Sequence edits to a minibinder against a bacterial lysozyme

The target was a lysozyme from Pseudomonadota, or possibly one domain of it.

Target sequence: MNIPIETIRQALGLLPAKMAGCRAMTMIIAIGLQESGFLARRQYGNGPARGFWQFERDGGVKGVMEHPATTSYAAAICLQRGVPFQRSKVWAALETDDVLAVVFARLLLWSDPKPLPALTEQSAAWSLYARTWRPGKPHPEKWPECHANALSALA

Starting binder sequence: SSPKEDKAAKKQLITYLNILKKFIKHKKFDLAQELVSYTIQLAKKKAPDDVKPTLVKVLKEIEAELKKPNPDVEKSAKKIDGLIKLLKQ

A model of the two together, with the target as the first chain:
């Protein structure tokens, strides 16, 4: 399992410092482990999810692009990455541009009004993930290991 | 607290102690400082009463060591190993 730590740091470096740090790193790694295991950016078949954080065009992509707290950051960084700020083009880009995918994952978390949980608040971290990603099949049994592995990856 | 709650708290503490040791051994001292602070708070809140005073005291010793310019990695790792053994009794 290859967690893309340096890609995640690079992506958070494109955002204001208040959006970075070890709490953001932990959430982004844990969600990537939960959603894809960092194994594939598109699952077998014609499913709607793209990239390691499994963004859907009319779900998380739409949300980040339209939310008042995130739309300007998303637009600026899409421009910086050479991606037109159009939902289908952004969604397609998230399959292969891991930097942009991390930015969108961080902005989706930013759209939630609660601050990021402390490193040891595993249940609060699950709750934040569940209400921002809104997974159809949540699989909460996977989360304790994903969260612990995220912390360990920062070593 | 109940025996079920104590077992869960001990498991969670052991998980964070193992991660803390990994941060210290890899000289990730900034991360270790943040994790030890949270582990102290977790211990105060949830550790079983019979081990809580020792656990908090030794974690604070590790926290103080991590604030030094050149923290003693092996001393801190040995203290963590002792805490894990305490929690597994």
């Amino acid at each position: 399992m290859n967690i893309p730590i340096e890609t995640i740091r690079q992506a958070l470096g494109l955002l204001p410092a208040k959006m970075a740090g070890c709490r953001a790193m932990t959430m982004i790694i844990a969600i990537g482990l939960q959603e894809s295991g960092f194994l594939a950016r598109r699952q077998y078949g014609n499913g709607p999810a793209r990239g390691f954080w499994q963004f859907e065009r009319d779900g998380g992509v739409k949300g980040v692009m339209e939310h008042p707290a995130t739309t300007s950051y998303a637009a600026a960084i899409c421009l910086q990455r050479g991606v037109p700020f159009q939902r289908s083009k952004v969604w397609a880009a998230l399959e292969t541009d891991d930097v942009l995918a991390v930015v969108f994952a961080r902005l989706l978390l930013w759209s939630d009004p609660k601050p990021l949980p402390a490193l040891t608040e595993q249940s609060a971290a699950w709750s934040l993930y569940a209400r921002t990603w809104r997974p159809g099949k949540p699989h909460p049994e996977k989360w304790p290991e994903c969260h612990a592995n995220a912390l360990s990856a920062l070593a | 607290s109940s025996p079920k709650e104590d077992k869960a708290a001990k498991k969670q503490l052991i998980t964070y102690l193992n991660i803390l040791k990994k941060f210290i051994k890899h000289k990730k001292f900034d991360l270790a400082q943040e994790l030890v602070s949270y582990t102290i708070q977790l211990a105060k809140k949830k550790a079983p009463d019979d081990v809580k005073p020792t656990l908090v005291k030794v974690l604070k010793e590790i926290e103080a060591e991590l604030k030094k310019p050149n923290p003693d990695v092996e001393k801190s790792a040995k203290k963590i190993d002792g805490l894990i053994k305490l929690l597994k009794q």

All structures were predicted, and every binding outcome was inferred from them rather than measured.

1. The first round made the edit H26K in helix 1 of the binder, where His26 only grazed the target's Ala155. Predicted binding went up, and the variant became the parent, the best design so far and the basis for further edits. Lys26 touched Ala155 just as lightly, and the binder's Lys28 lost its hydrogen bond to that residue's backbone, so the contacts did not explain the gain.

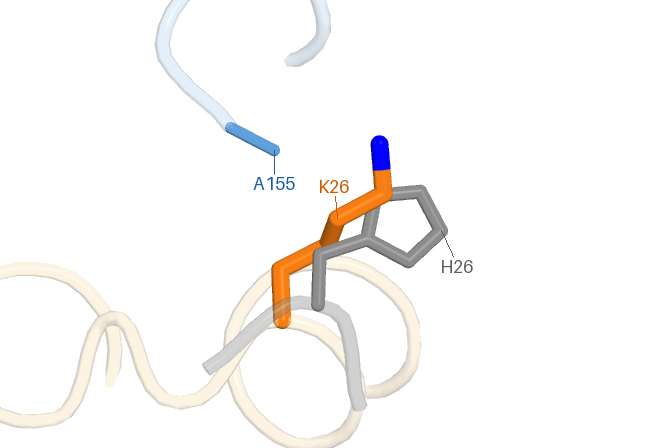
H26K beside the target's Ala155, with the old side chain in gray, the new one in orange and the target in blue. Dashes in these pictures mark polar contacts in a single prediction; the text counts only contacts that most of the models share.

2. The edit Y16V replaced a helix 1 tyrosine that rested against the target's Leu151. For this variant, predicted affinity fell sharply relative to the parent, which was retained. The binder could no longer be placed reliably on the target. Valine was probably too short to cover the leucine as the aromatic ring had, and its branched shape is also less suited to a helix.

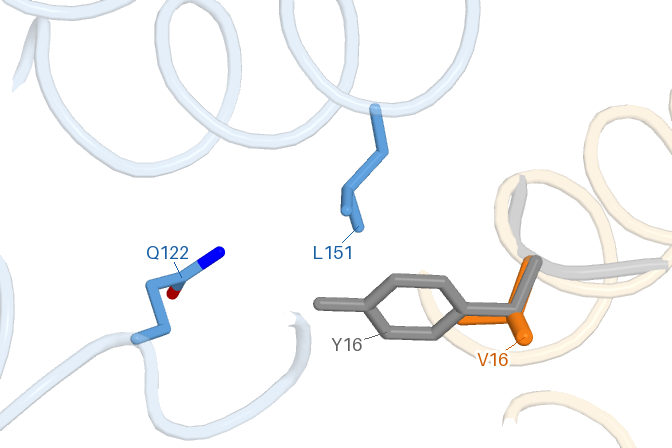
Y16V, laid onto the parent's pose, with the target's Gln122 and Leu151.

3. This round combined K22R in helix 1 with L35Y and Y38V in helix 2. The binder's Lys22 had hydrogen-bonded to the side chain and backbone of the target's Ser152 and lain against Ala155. The target's Thr120 had been brushed by Leu35 and met more fully by Tyr38. With these edits made, binding was likely to be much poorer, and none was kept. No dependable bound arrangement emerged, and the loss could not be assigned to any one edit.

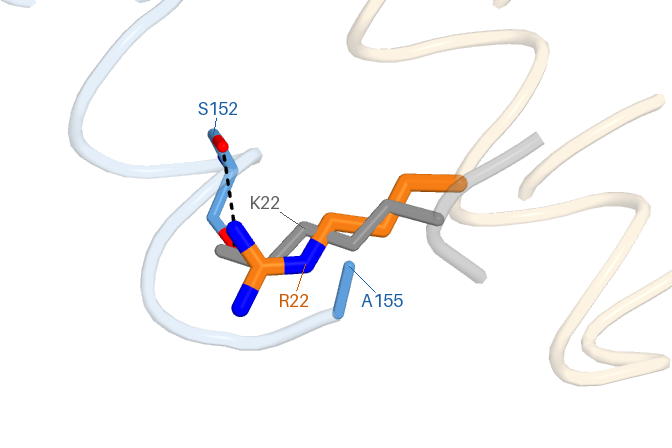
K22R with the target's Ser152 and Ala155.

4. The edits F23I, Y38D and A64E fell in helices 1, 2 and 3, respectively. In the parent, Phe23 had covered the target's Leu151, Leu154 and Ala155, Tyr38 had leaned on Thr120, and Ala64 had made no lasting contact. According to the prediction, the combination made the binder far better at holding the target, and all three edits were carried forward. Asp38 formed a salt bridge with the target's Arg23, packed against Ala118 and Thr120, hydrogen-bonded to the backbone of Leu119, and bonded through its own backbone to Thr120. Ile23 kept only the Ala155 contact, and Glu64 stayed out of the interface. The binder's Leu35 also settled against Leu119, and its Lys28 bonded to the backbones of Leu154 and Ala155, although Lys22 lost its backbone bond to Ser152. The polar network around Asp38 was a plausible source of the gain, but no variant isolated it.

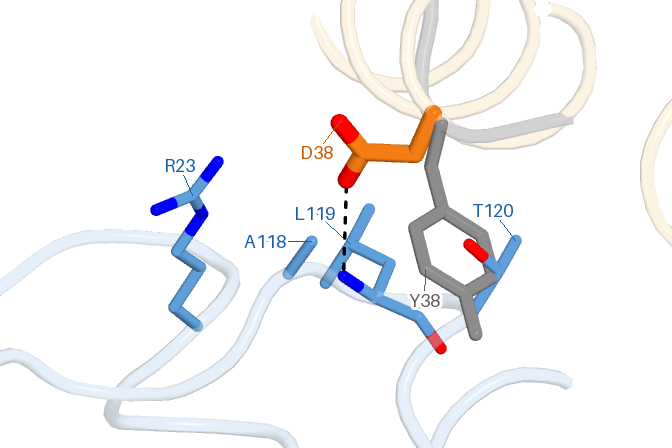
Y38D, with the old binder laid onto the new pose, among the target's Arg23, Ala118, Leu119 and Thr120.

5. The edit L31G removed a helix 2 side chain that lay against the target's Cys22 and Leu154. Adding it to the binder was expected to make binding weaker, and the parent stood. Gly31 scarcely reached Cys22. The binder's Ile19 and Lys22 also lost contacts with the target's Ser152, and Lys28 lost its bond to Leu154. The leucine therefore seemed both to fill a hydrophobic space and to steady the neighbouring interface.

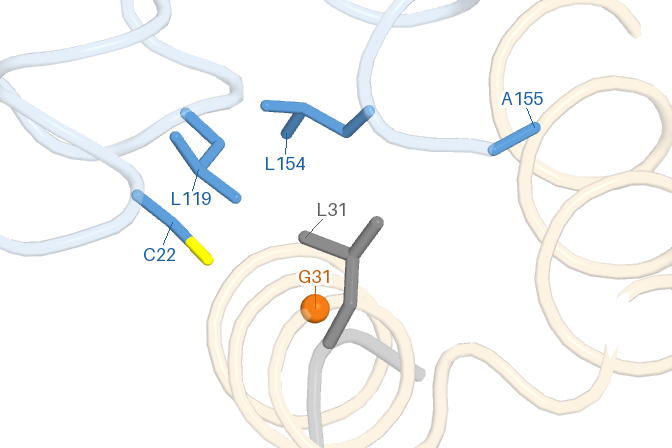
L31G with the target's Cys22, Leu119, Leu154 and Ala155.

6. In helix 1, Q12E altered a glutamine that lightly touched the target's Thr120 and Gln122. Our model suggested that the edit had little effect on recognition of the target, and it was not adopted. Glu12 kept only a faint contact with Thr120, so the position was probably too peripheral for the added charge to matter.

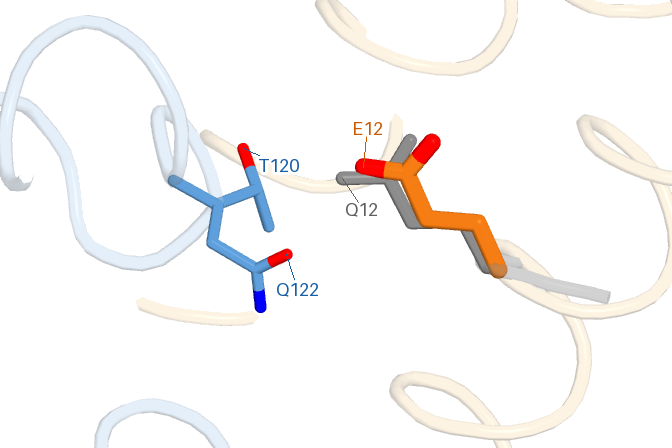
Q12E near the target's Thr120 and Gln122.

7. This round introduced I19Y in helix 1 with E34N and T39F in helix 2. The binder's Ile19 had sat against the target's Leu151 and Ser152. Its Glu34 had skirted the target's Cys22, Arg23 and Leu119, and its Thr39 had grazed Thr120. For this variant, computed affinity fell far below that of the parent, and the edits were discarded. Tyr19 bonded to the backbone of Leu151 and packed against Leu151 and Ala155, while Asn34 and Phe39 remained marginal. However, the binder's Tyr16 came away from Leu151, Lys22 lost its bond to Ser152, and Lys26 left Ala155. The larger ring may have displaced its neighbours, although the other edits could have contributed.

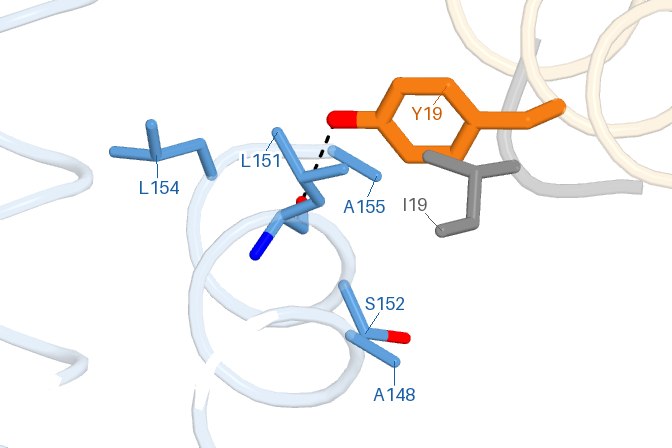
I19Y with the target's Ala148, Leu151, Ser152, Leu154 and Ala155.

8. The edit Y16W enlarged the helix 1 ring that now lay against the target's Thr120 and Leu151. With tryptophan in place, binding was likely to be comparable, and tyrosine was kept. Trp16 preserved both contacts and extended to the target's His147 and Ala148. The binder's Ile19 also reached Ala148, while Lys28 lost its bond to Leu154. Either aromatic ring appeared sufficient here, with no net benefit from the wider coverage.

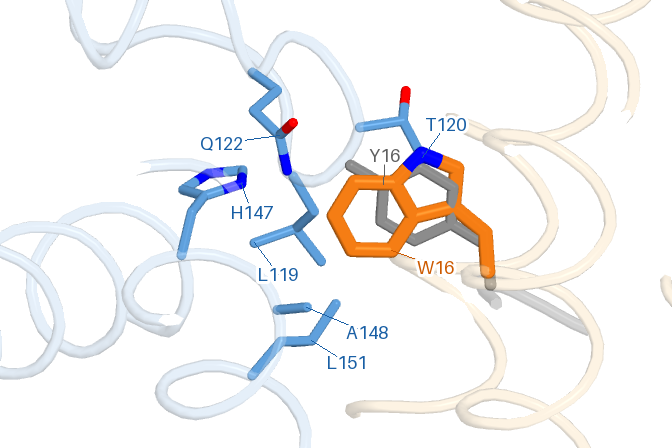
Y16W among target residues including Thr120, His147, Ala148 and Leu151.

9. The edit E34Y changed the helix 2 glutamate at the fringe of the target's Cys22, Arg23 and Leu119. Adding it was predicted to weaken binding, so the parent was unchanged. Tyr34 packed against Cys22, which by itself did not account for the decline. One possibility was that removing a negative charge near Arg23 cost more than the ring supplied.

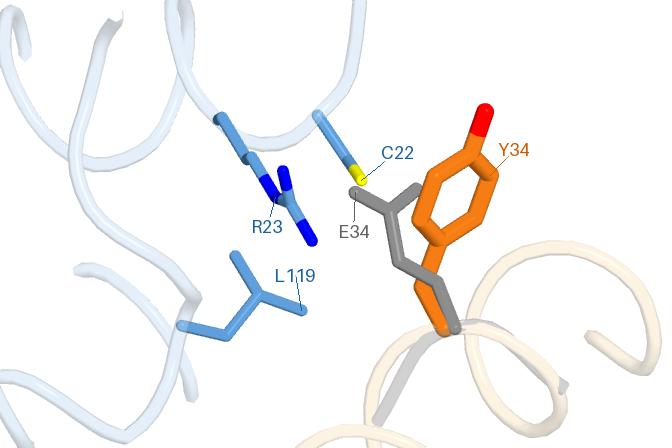
E34Y with the target's Cys22, Arg23 and Leu119.

10. In helix 1, I23Y replaced an isoleucine whose only partner was the target's Ala155. Our model suggested that the edit enhanced recognition of the target, and the variant became the parent. Tyr23 lay against both Leu151 and Ala155 and hydrogen-bonded to the Leu151 backbone. The binder's Tyr16 and Lys22 gained bonds to the backbones of the target's Thr120 and Ser152, respectively, and Ile19 reached Ala148. In exchange, its Lys28 lost the bond to Leu154 and its Leu35 left Leu151. Tyrosine probably suited the site because its ring could cover nonpolar surface while its hydroxyl reached a backbone carbonyl.

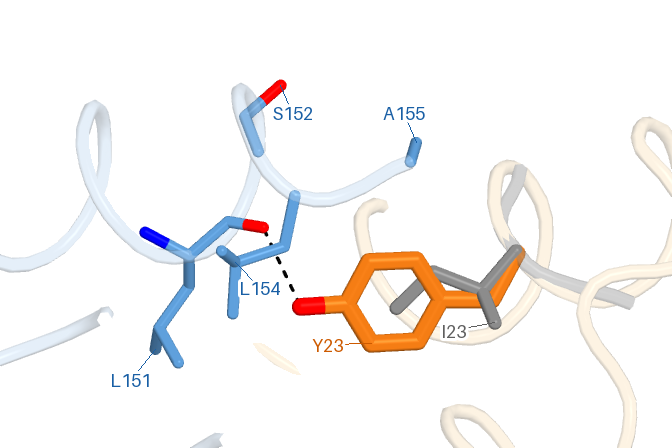
I23Y with the target's Leu151, Ser152, Leu154 and Ala155.

11. The edit Y16D replaced the helix 1 tyrosine that now bonded to the backbone of the target's Thr120 and rested on Thr120 and Leu151. Modelled binding went down, and the edit was dropped. Asp16 made only glancing contact with those residues. Like valine, it probably lacked the reach of an aromatic ring, and its charge would be a poor match for leucine.

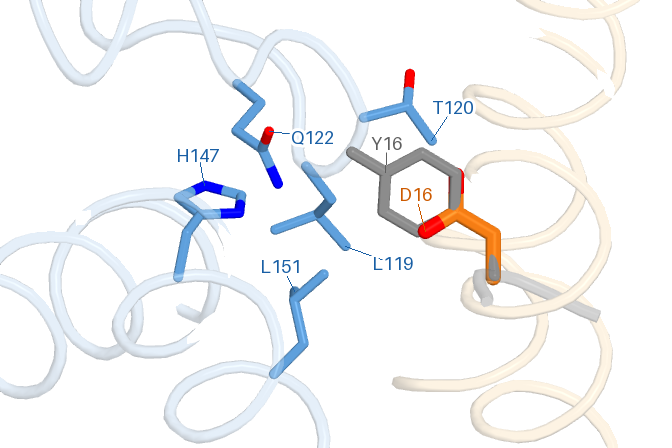
Y16D with the target's Leu119, Thr120, Gln122, His147 and Leu151.

12. In helix 2, T39I changed a threonine that just reached the target's Thr120. For this variant, predicted affinity stayed about level with that of the parent, which was retained. Ile39 was equally marginal, suggesting that a more hydrophobic side chain found little to bury there.

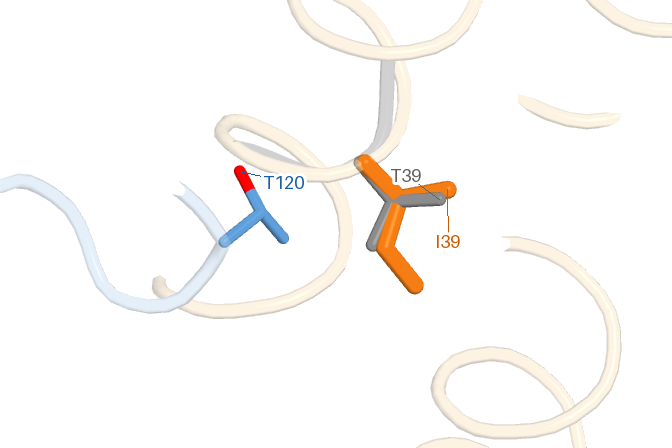
T39I beside the target's Thr120.

13. The edits E34R, L35R and D38L were made together in helix 2. Glu34 had rested on the target's Cys22 and Leu35 on its Leu119, while Asp38 had packed along the loop from Ala118 to Thr120 and hydrogen-bonded to it. With these edits made, binding was likely to be far poorer, and they were set aside. The prediction yielded no trustworthy complex. Leucine could not replace the polar side chain of Asp38, and the arginines may have been repelled by the target's Arg23, but these effects were not separated.

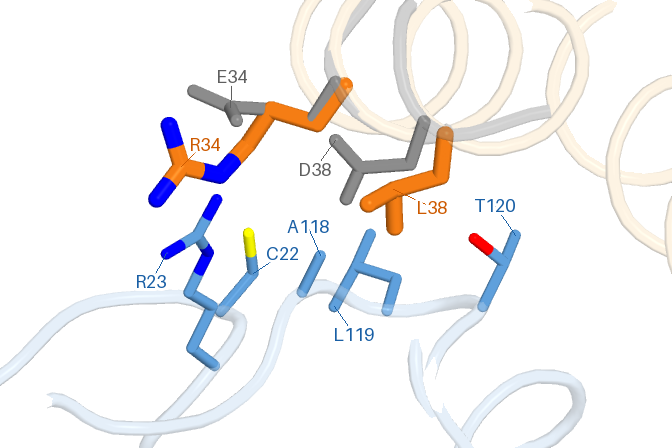
D38L and E34R, laid onto the parent's pose, with the target's Cys22, Arg23, Ala118, Leu119 and Thr120.

14. The edit I19A shortened a helix 1 side chain seated among the target's Ala148, Leu151 and Ser152. Adding it to the binder was expected to make binding weaker, and isoleucine was kept. Ala19 had no persistent contact with the target, presumably because a methyl group could not span the gap between the helices.

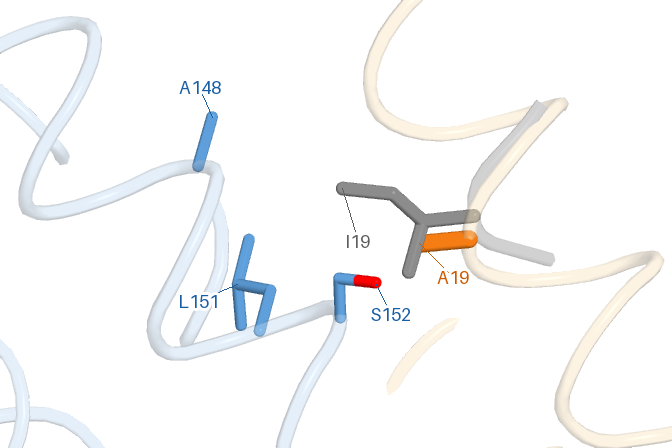
I19A with the target's Ala148, Leu151 and Ser152.

15. In the loop between helices 1 and 2, K28V replaced a lysine lying against the target's Ala155. According to the prediction, the binder was no better or worse at holding the target, and the parent stood. Val28 kept the contact, although the binder's Lys22 slipped off Ala155. Neither length nor positive charge seemed necessary at position 28.

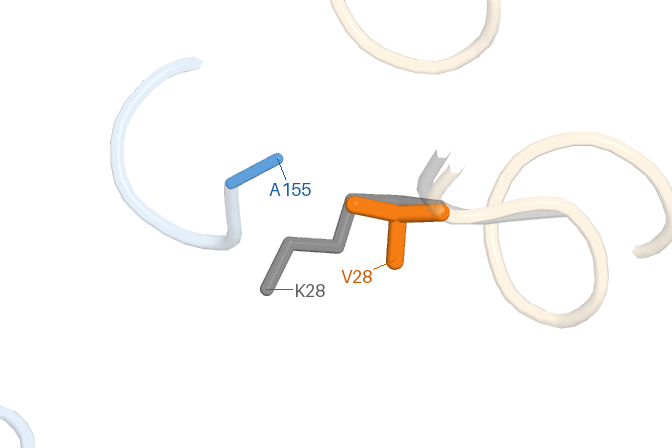
K28V beside the target's Ala155.

16. The edit Y23L removed the helix 1 ring that covered the target's Leu151 and Ala155 and bonded to the Leu151 backbone. Predicted binding went down steeply, and the edit was not kept. Leu23, like isoleucine before it, reached only Ala155. The binder's Ile19 left Ala148, and its Lys22 lost the bond to the Ser152 backbone. New bonds from the binder's Lys26 and Lys28 to the target backbone did not compensate, nor did a salt bridge from Glu34 to the target's Arg23. The hold of tyrosine on Leu151 appeared to matter more.

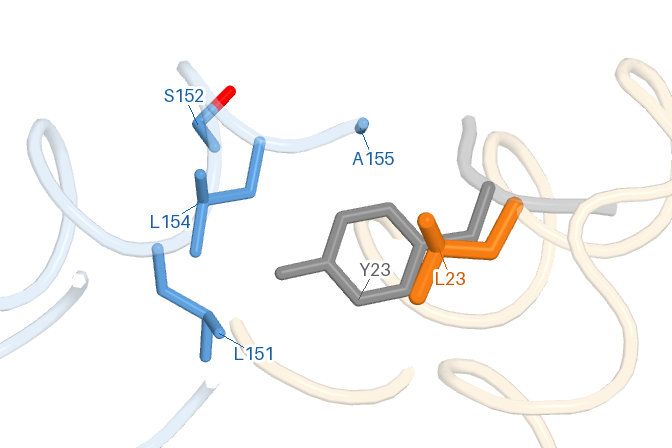
Y23L with the target's Leu151, Ser152, Leu154 and Ala155.

17. This round joined Q12F in helix 1 to L35N and L42M in helix 2. Gln12 had brushed the target's Thr120 and Gln122, while the binder's Leu35 and Leu42 had lain against Leu119 and Thr120, respectively. Our model suggested that the edits severely hindered recognition of the target, and the parent was retained. No convincing binding geometry was found. A polar asparagine facing Leu119 was a possible cause, although no edit was tested alone.

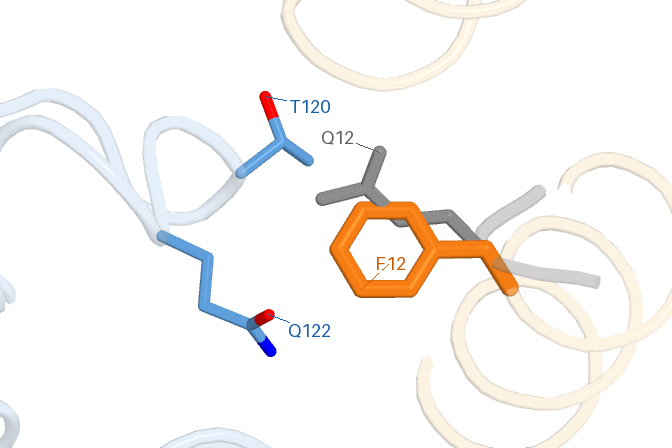
Q12F near the target's Thr120 and Gln122.

18. The edits I19D and K22I in helix 1 accompanied E34G in helix 2. Ile19 had contacted the target's Ala148, Leu151 and Ser152, Lys22 had bonded to Ser152 and touched Ala155, and Glu34 had met the target's Cys22. For this variant, computed affinity fell greatly, and the parent remained. The binder's position on the target was left uncertain. A charge facing nonpolar surface, lost hydrogen bonds and a helix loosened by glycine could each have contributed.

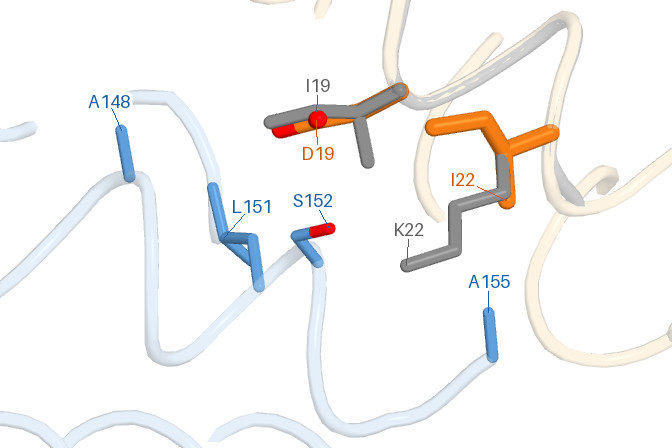
I19D and K22I, laid onto the parent's pose, with the target's Ala148, Leu151, Ser152 and Ala155.

The best design overall came from round 10 and differed from the start by F23Y, H26K, Y38D and A64E. It was predicted to bind far better than the starting design, with a confidently modelled interface.

Final binder sequence: SSPKEDKAAKKQLITYLNILKKYIKKKKFDLAQELVSDTIQLAKKKAPDDVKPTLVKVLKEIEEELKKPNPDVEKSAKKIDGLIKLLKQ

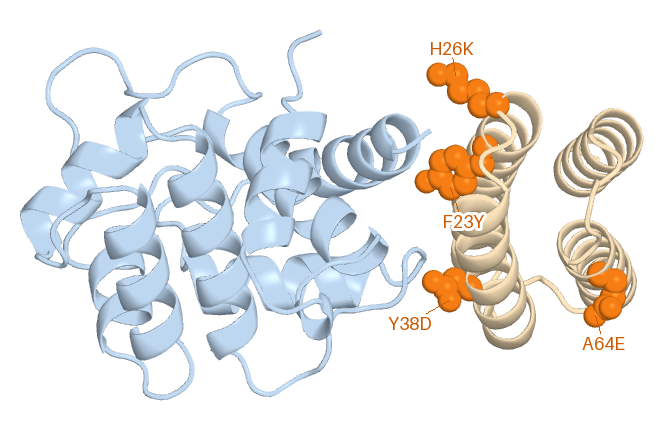
The final complex, with the target in pale blue, the binder in pale orange and the side chains that differ from the start as orange spheres.

The predictions favored a binder that engaged both the target's helical end, from Ala148 to Ala155, and its loop from Ala118 to Thr120. On binder helix 1, they preferred tyrosine or tryptophan at position 16, a medium-sized hydrophobic residue such as isoleucine at 19, and tyrosine at 23 to cover Leu151 and bond to its backbone. Lys22 supplied hydrogen bonds to the target's Ser152 but was never edited alone, and lysine was preferred to histidine at 26 for no evident structural reason.

On helix 2, the favored design placed Leu31 against the target's Cys22 and Leu154, Leu35 against Leu119, and Leu42 against Thr120, with Asp38 hydrogen-bonded to the loop. Support for positions 35, 38 and 42 came only from contacts and combined edits. Glutamate was preferred to tyrosine at 34, while positions 12, 28 and 39 tolerated the single edits tried.

The predictions argued against small side chains at binder positions 16, 19 and 31, and against aliphatic residues in place of Tyr23. Less directly, they disfavored charged or polar residues at 19 and 35. Added contact alone, as with Trp16 or Tyr34, was not enough to improve predicted binding.